The starting design is a nanobody that sits against helices and a neighbouring loop of a recombinase family protein from Peribacillus, touching them mainly through CDR2. All structures and binding outcomes here come from computer prediction, not from measurement.

Target sequence: MLIKTVAIYNRISRDNNESEDVLLNHRTITKRLCESKSYKYKLYEEIESGGKFEERKVLLQLLKDIAQGLYDGLVVVELSRIARDNLYSQMIAKVLEENDVPIITPSRIFNLNDESDRFMFDVSLTFI

Starting nanobody: EVQLVESGGGLVQAGGSLRLSCVASGITLSDNLLAWYRQPPGNERDWVATIFLTVTLYADSVKGRFTVSRDNAKNTLYLQMNSLEPEDTATYYCWDYINKIWGQGTLVTVSS

Computed backbone of the complex, before any changes:
């Protein structure tokens, strides 16, 4: 059993006119996924404006916790909820790669050490 | 008062090396998202390198020649610059993304 304890990251953006109802829906989806897989989880949730990486304090804390070895996986509704900016997406990817933490979505698991999975992660930046 | 103070700049011949320092006061640099930028004469500030935890990223123009590091005991960010080229001539700034603070800059001049 490789994945036992995961972090859930849910983010909505005021710039996209997303309400807190969207966040609640994403929370339900990600919690249900974790329950179906019997993952223990902790929620990290963020409402952001402006889209700047440095304004994403919850994500930065999550990356610090990942680097400390607290989690086996990172659960999100979709890849685009993680990355916004090419420069900073490279840093996020390296943190996940160095700590062997896959990204888990409802559709599949992405391992950023895998070239095609890394390509899919990078492409998600194009339409944010 | 929160300050970042760069030092270590100077005149160096092409092929030479310099080590820049950025000492922080009023904040702790550990766990911060930190970067080096540079501003060539008459140009905009350009990103050089970023460090977060153990992860480092570099601009393509400096990859393999520059190394960013941090000494948490000294609350200091470093930039080791090797194989310097005239195109590296710039004022070098450290930047703290979290506190949104620039240092005052340190001038590096690389002569041919």
């Amino acid at each position: 059993m490789l994945i036992k304890t995961v972090a859930i990251y849910n983010r909505i953006s005021r710039d996209n006119n997303e309400s807190e109802d969207v966040l609640l829906n994403h929370r339900t989806i990600t919690k249900r996924l974790c329950e179906s897989k019997s993952y223990k989880y902790k929620l990290y949730e963020e409402i952001e404006s402006g889209g700047k990486f440095e304004e994403r304090k919850v994500l930065l804390q999550l990356l610090k916790d990942i680097a400390q070895g607290l989690y086996d996986g990172l659960v999100v509704v979709e890849l685009s909820r993680i990355a916004r900016d090419n420069l900073y997406s490279q840093m996020i990817a390296k943190v996940l790669e160095e700590n062997d933490v896959p990204i888990i979505t409802p559709s599949r698991i992405f391992n950023l050490n895998d070239e095609s999975d890394r390509f899919m992660f990078d492409v998600s930046l194009t339409f944010i | 008062e929160v300050q970042l103070v760069e030092s270590g700049g100077g005149l160096v011949q092409a092929g030479g090396s310099l080590r820049l320092s950025c000492v922080a006061s009023g904040i702790t640099l550990s766990d911060n998202l930190l970067a080096w930028y540079r501003q060539p004469p008459g140009n905009e500030r350009d990103w050089v390198a970023t460090i977060f935890l153990t992860v480092t990223l570099y601009a393509d123009s400096v990859k393999g020649r520059f190394t960013v590091s941090r000494d948490n005991a000294k609350n200091t960010l470093y930039l080791q610059m090797n194989s310097l080229e005239p195109e590296d001539t710039a004022t070098y700034y450290c930047w703290d993304y979290i506190n949104k603070i620039w240092g005052q800059g340190t001038l590096v001049t690389v002569s041919s």

Residues are numbered sequentially along each chain, not by an antibody scheme. In CDR2, the binder's Phe52 lies against target Leu60, Leu63, Lys64 and Met91, its Leu57 rests on target Leu87, Gln90, Met91 and Lys94, and its Thr54 hydrogen-bonds to target Glu98. CDR1, CDR3 and framework Trp47 add further contacts.

## Round 1: positions 33 and 100

What happens when the binder takes Leu33→Ala in CDR1 and Lys100→Gln in CDR3?

It is predicted to bind more tightly, and becomes the current lead. Leu33 touches target Phe53 and Met91, whereas the smaller alanine meets target Leu60. Lys100 only grazes target Glu54 and Glu55, while glutamine settles against Glu55. The binder's Tyr97 also gains target Leu87, and its Val55 loses target Met91 and Val95. These shifts suggest a slightly different seating, though neither mutation can be credited alone.

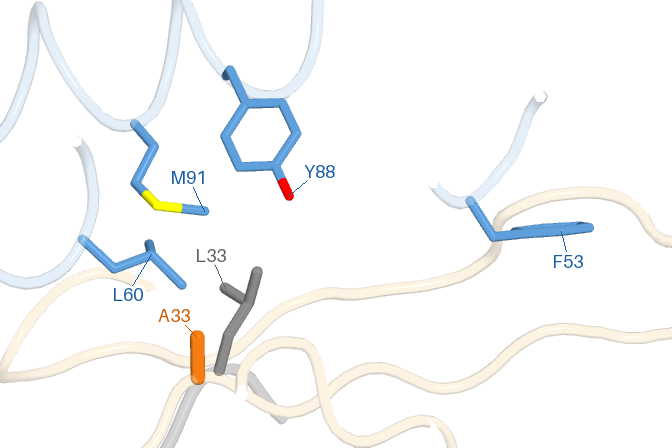
Leu33→Ala near target Phe53, Leu60, Tyr88 and Met91, with the old side chain gray, the new one orange and target residues blue. In every panel, a dashed line is a polar contact in that particular model; a bond that most other predictions lack is treated as absent in the text.

## Round 2: positions 50 and 54

How do Thr50→Asn and Thr54→Val, both in CDR2, affect the design?

They bring a large predicted loss, and the lead stands. Thr50 lightly brushes target Leu87 and Met91, and Thr54 hydrogen-bonds to target Glu98. Valine cannot make that bond, and asparagine may be too polar for its greasy neighbours. The variant cannot be placed reliably on the target, so both explanations are inferences.

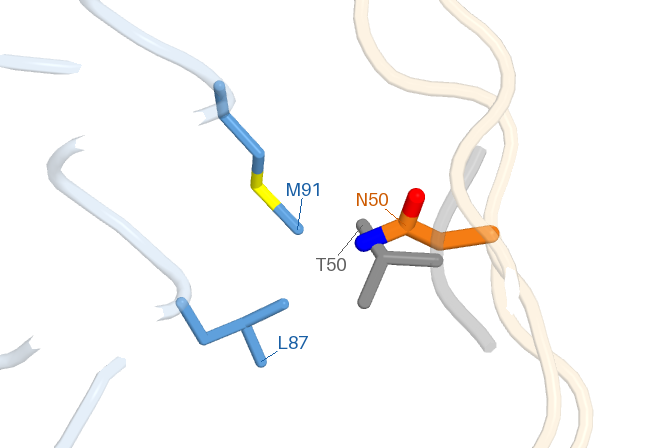
Thr50→Asn beside target Leu87 and Met91.

## Round 3: positions 31 and 53

What comes of Asp31→Asn in CDR1 with Leu53→Asn in CDR2?

The pair is predicted to weaken binding greatly and is dropped. Both original residues lie against target Lys64, and the variant has no dependable bound structure. One mutation removes a negative charge beside the lysine, while the other removes a hydrophobic partner for its long carbon chain. Either could matter.

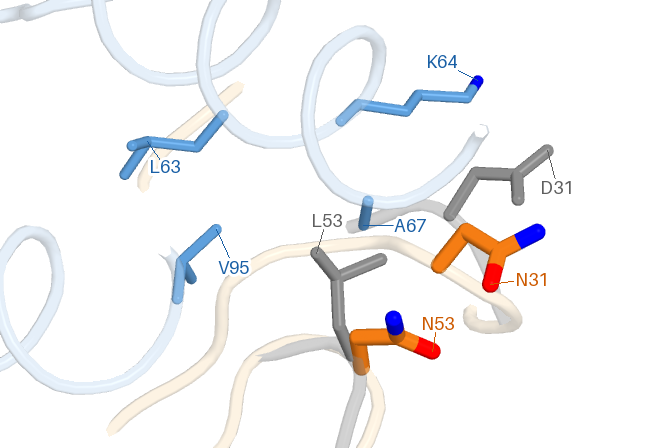
Leu53→Asn and Asp31→Asn, laid onto the earlier design's pose, with target Leu63, Lys64, Ala67 and Val95.

## Round 4: positions 54 and 55

Where do the adjacent CDR2 mutations Thr54→Glu and Val55→Ile leave the binder?

Together they are predicted to be harmless but no help, so the lead is unchanged. Glu54 gives up the hydrogen bond to target Glu98 and finds no lasting partner. Ile55 keeps valine's contact with target Lys94 and also reaches Val95. The extra hydrophobic contact may offset the lost bond, which does not appear indispensable.

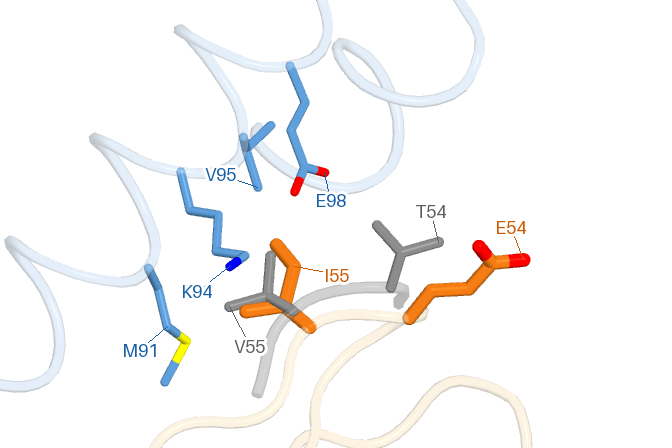
Val55→Ile and Thr54→Glu with target Met91, Lys94, Val95 and Glu98.

## Round 5: positions 52 and 57

What is the effect of Phe52→Tyr and Leu57→Asn in CDR2?

Predicted binding is far weaker, and the variant is set aside. In the lead, Phe52 contacts target Leu60, Leu63 and Met91, while Leu57 covers target Gln90, Met91 and Lys94. No trustworthy arrangement emerges for the new residues. Tyrosine preserves the ring, so the sharper chemical change is asparagine, which puts an amide where leucine offers a nonpolar surface.

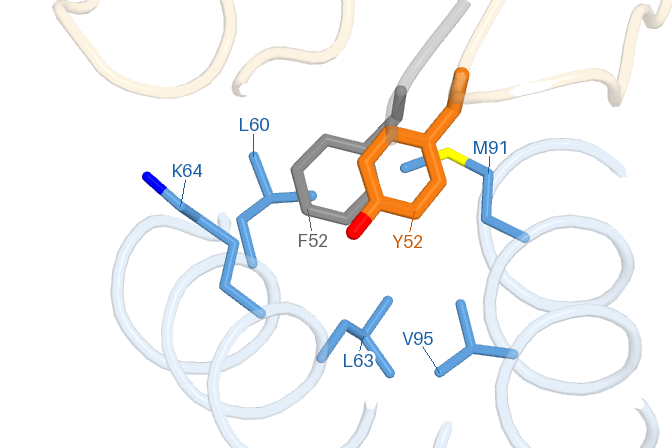
Phe52→Tyr among target Leu60, Leu63, Lys64, Met91 and Val95.

## Round 6: positions 57 and 97

How does the binder fare with Leu57→Glu in CDR2 and Tyr97→Val in CDR3?

The combination is predicted to be very harmful and is not kept. Its position on the target is uncertain. Glutamate might seem a match for target Lys94, but it would also bring a charge close to Met91. Valine, meanwhile, may be too short to replace the Tyr97 ring against target Leu87 and Tyr88.

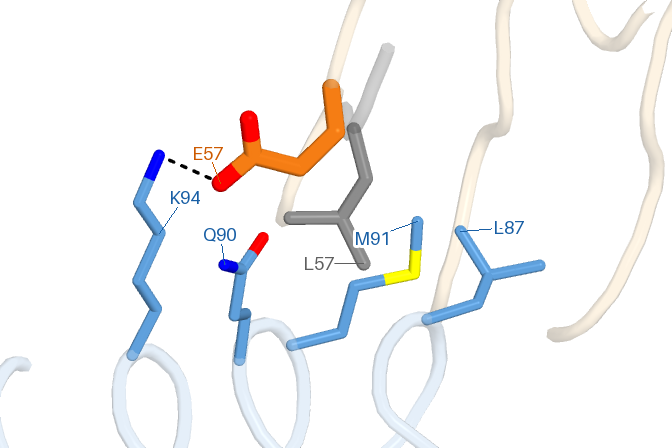
Leu57→Glu beside target Leu87, Gln90, Met91 and Lys94.

## Round 7: positions 31 and 57

What follows from Asp31→Trp in CDR1 and Leu57→His in CDR2?

They are predicted to diminish binding sharply, leaving the lead in place. Again there is no reliable complex to inspect. Tryptophan replaces a small acid next to target Lys64 with a bulky neutral ring, and histidine brings polar nitrogens toward target Met91. Three different polar residues at binder position 57 have now accompanied large predicted losses, though always with a second mutation.

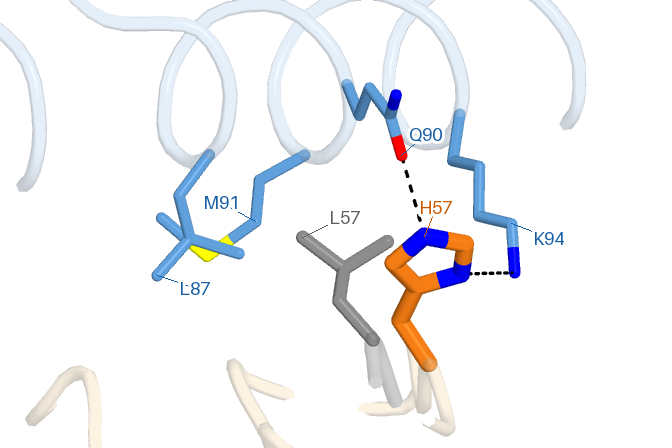
Leu57→His beside target Leu87, Gln90, Met91 and Lys94.

## Round 8: positions 52 and 97

What does Phe52→Tyr in CDR2 do alongside Tyr97→Met in CDR3?

This pair is predicted to boost binding, and the variant becomes the current lead. Tyr52 keeps phenylalanine's contacts with target Leu60 and Met91, gives up Leu63, and adds a hydrogen bond to the Leu60 backbone. Flexible Met97 touches target Tyr88 and Met91, where tyrosine touched Leu87 and Tyr88. The binder's Thr50 and Leu53 pick up target Leu87 and Leu63, respectively. Since Tyr52 is accommodated here, Asn57 is the likelier cause of the predicted loss in round 5.

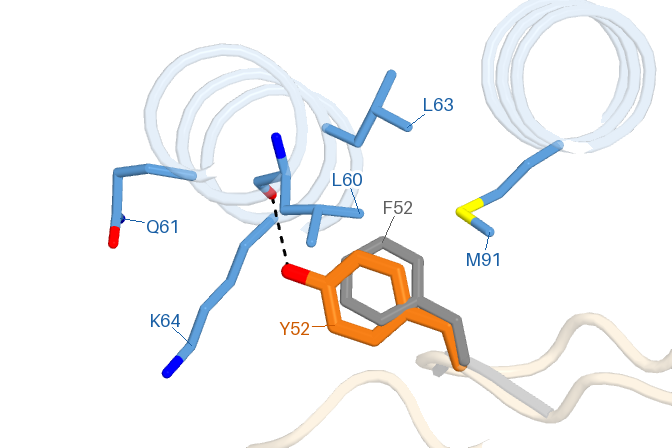
Phe52→Tyr among target Leu60, Gln61, Leu63, Lys64 and Met91.

## Round 9: positions 32 and 98

How do Asn32→Leu in CDR1 and Ile98→Thr in CDR3 play out?

The result is a predicted gain, and both carry forward into the current lead. Binder position 32 has no persistent target contact before or after. Ile98 rests against target Lys57 and Leu60, while threonine only skims those two and Glu55. The contacts do not explain the improvement.

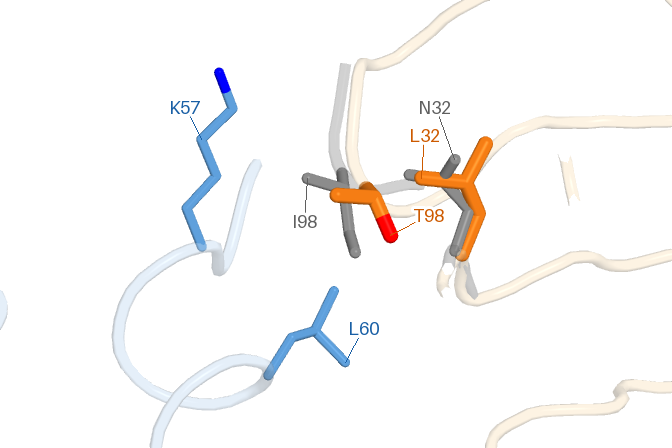
Ile98→Thr and Asn32→Leu, with target Lys57 and Leu60.

## Round 10: positions 52 and 98

What happens with two charged residues, Tyr52→Arg in CDR2 and Thr98→Asp in CDR3?

The design is predicted to bind much more weakly and is discarded. It has no well-defined placement. Arginine removes the aromatic ring from target Leu60 and Met91 and puts a positive charge near Lys64. Aspartate could in principle pair with target Lys57, but the threonine it replaces also lies near Glu55 and Leu60, less welcoming neighbours for an acid.

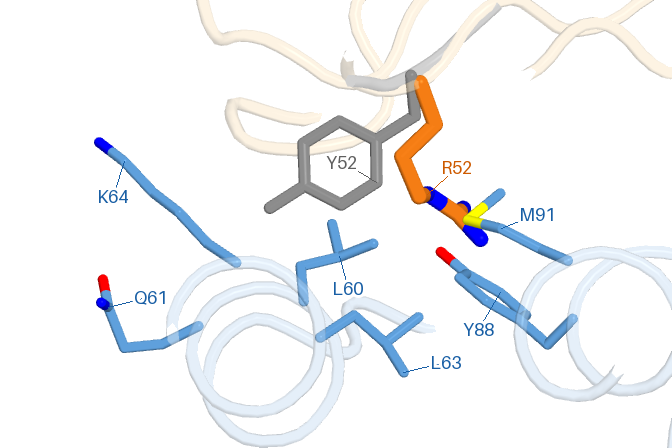
Tyr52→Arg, laid onto the earlier design's pose, with target Leu60, Gln61, Leu63, Lys64, Tyr88 and Met91.

## Round 11: positions 52 and 98

What do Tyr52→Phe and Thr98→Ile, both returns to starting residues, do?

They are predicted to weaken binding, so the lead keeps Tyr52 and Thr98. Phe52 touches target Leu63 and Val95 as well as Leu60 and Met91, but loses the backbone hydrogen bond. Ile98 leans on target Leu60. Despite new contacts elsewhere, the lead's salt bridge from Asp31 to target Lys64 disappears, as do the links from Thr54 to target Glu98 and from Leu53 to target Leu63. The added packing apparently does not repay these losses.

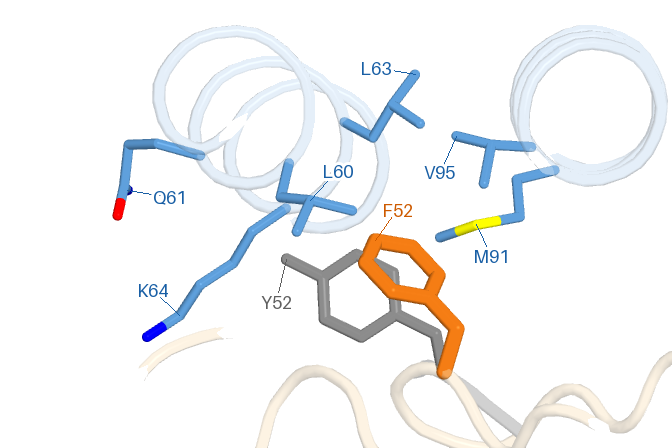
Tyr52→Phe among target Leu60, Gln61, Leu63, Lys64, Met91 and Val95.

## Round 12: positions 31 and 100

What difference do Asp31→Glu in CDR1 and Gln100→Asn in CDR3 make?

Predicted binding is essentially unchanged, and the lead stays. Glu31 preserves the salt bridge to target Lys64, suggesting that charge matters more here than exact length. Asn100 keeps the contact with target Glu55 and adds a hydrogen bond to the backbone of target Phe53, without an evident net benefit.

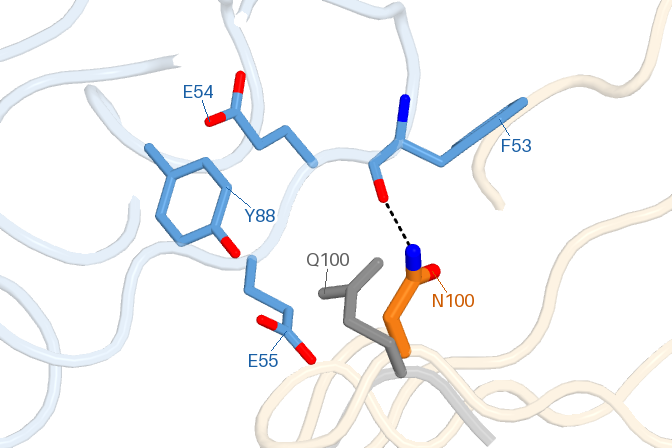
Gln100→Asn near target Phe53, Glu54, Glu55 and Tyr88.

## Round 13: positions 50 and 54

How does CDR2 respond to Thr50→Ile and Thr54→Tyr?

The outcome is a predicted loss, and neither mutation is retained. Ile50 extends threonine's contact with target Leu87 to Met91, and framework Tyr37 and Trp47 gain target Leu87 and Gln90, respectively. Tyr54, however, merely grazes target Glu98 in place of the hydrogen bond. Asp31 also loses its salt bridge to target Lys64, and Leu53 leaves target Leu63. The binder seems to gain on one helix at the expense of the other.

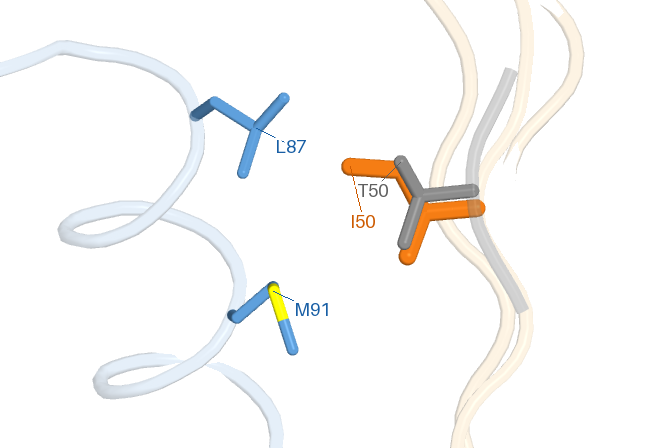
Thr50→Ile beside target Leu87 and Met91.

## Round 14: positions 50 and 57

What results from Thr50→Phe and Leu57→Ala in CDR2?

The exchange is predicted to be neutral, so the lead holds. Ala57 keeps target Gln90 but loses Met91 and Lys94, while Phe50 spreads from target Leu87 onto Gln90 and Met91. The binder's Tyr37 and Val55 also gain target Leu87 and Glu98, respectively. The ring plausibly covers surface that leucine vacates, so position 57 need not be large in this setting.

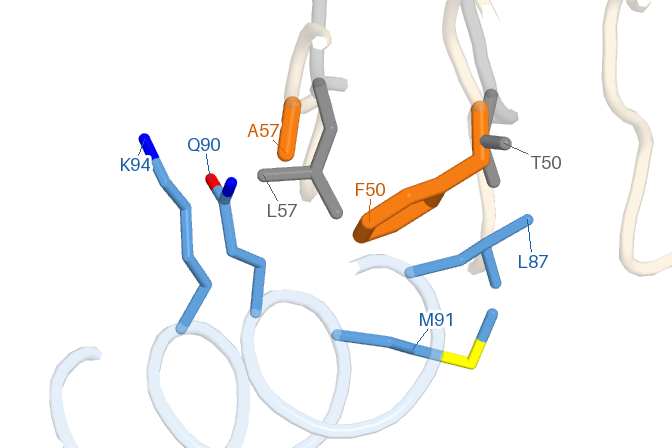
Leu57→Ala and Thr50→Phe with target Leu87, Gln90, Met91 and Lys94.

## Round 15: positions 52 and 57

Where do Tyr52→Gln and Leu57→Arg take CDR2?

They are predicted to be severely harmful and are left behind. No convincing bound arrangement is found. Both original side chains touch target Met91, so the pair probably strips away much of its hydrophobic cover. Arginine may also be repelled by target Lys94.

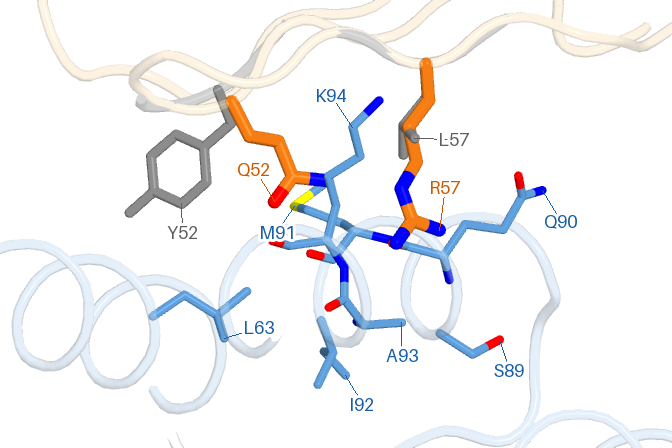
Tyr52→Gln and Leu57→Arg, laid onto the earlier design's pose, with target Leu63, Gln90, Met91, Lys94 and nearby residues.

## Round 16: positions 53 and 98

What do Leu53→Phe in CDR2 and Thr98→Ser in CDR3 bring?

Binding is predicted to weaken greatly, and the lead remains. Phe53 keeps leucine's contact with target Lys64 but loses Leu63, while Ser98, like threonine, only brushes target Lys57 and Leu60. The binder's Thr50 gains target Met91, but the links from Asp31, Thr54 and Val55 to target Lys64, Glu98 and Val95, respectively, all vanish. The rigid ring may displace this edge of the interface, although serine's share is unknown.

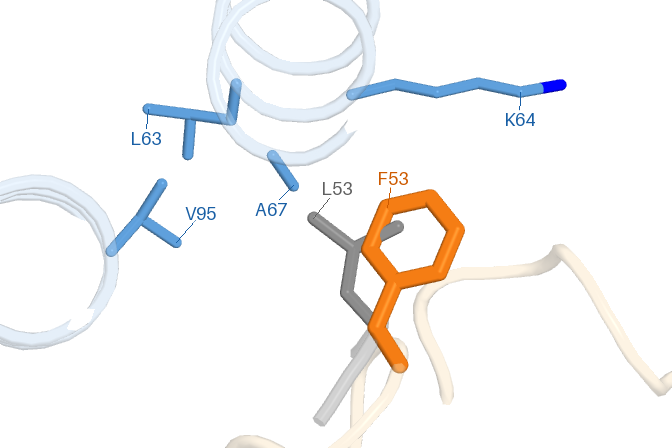
Leu53→Phe near target Leu63, Lys64, Ala67 and Val95.

## What the target wants

Which design comes out best, and what does it teach?

The round 9 design, carrying Asn32→Leu, Leu33→Ala, Phe52→Tyr, Tyr97→Met, Ile98→Thr and Lys100→Gln, is predicted to bind far more tightly than the start. Its modelled interface is moderately certain.

Final nanobody: EVQLVESGGGLVQAGGSLRLSCVASGITLSDLALAWYRQPPGNERDWVATIYLTVTLYADSVKGRFTVSRDNAKNTLYLQMNSLEPEDTATYYCWDMTNQIWGQGTLVTVSS

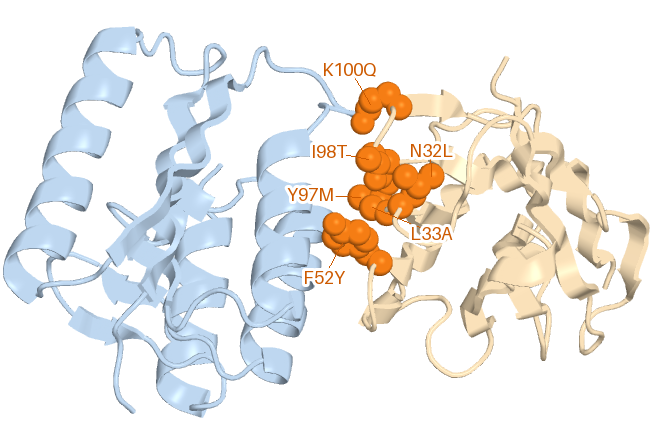
The whole final complex, with the target pale blue, the binder pale orange and side chains that differ from the start as orange spheres.

The predictions favor hydrophobic cover over target Leu60, Leu87 and Met91. On the binder, that means Tyr52 with its backbone hydrogen bond, small Ala33, flexible Met97, and Leu57, or alanine there when Phe50 accompanies it. Binder Tyr37, Trp95 and Trp102 meet target Phe53 in the loop.

Around this core, they favor an acid at binder position 31 for target Lys64, Leu53 against target Leu63 and Lys64, Thr54 for target Glu98, and a neutral amide at position 100 beside target Glu55. Framework Glu44 adds a salt bridge to target Lys52.

Because every mutation comes paired, the cautions are tentative. The predictions argue against polar or charged residues at binder position 57, losing the ring at 52, replacing Leu53, and gaining packing at the cost of the Lys64 salt bridge.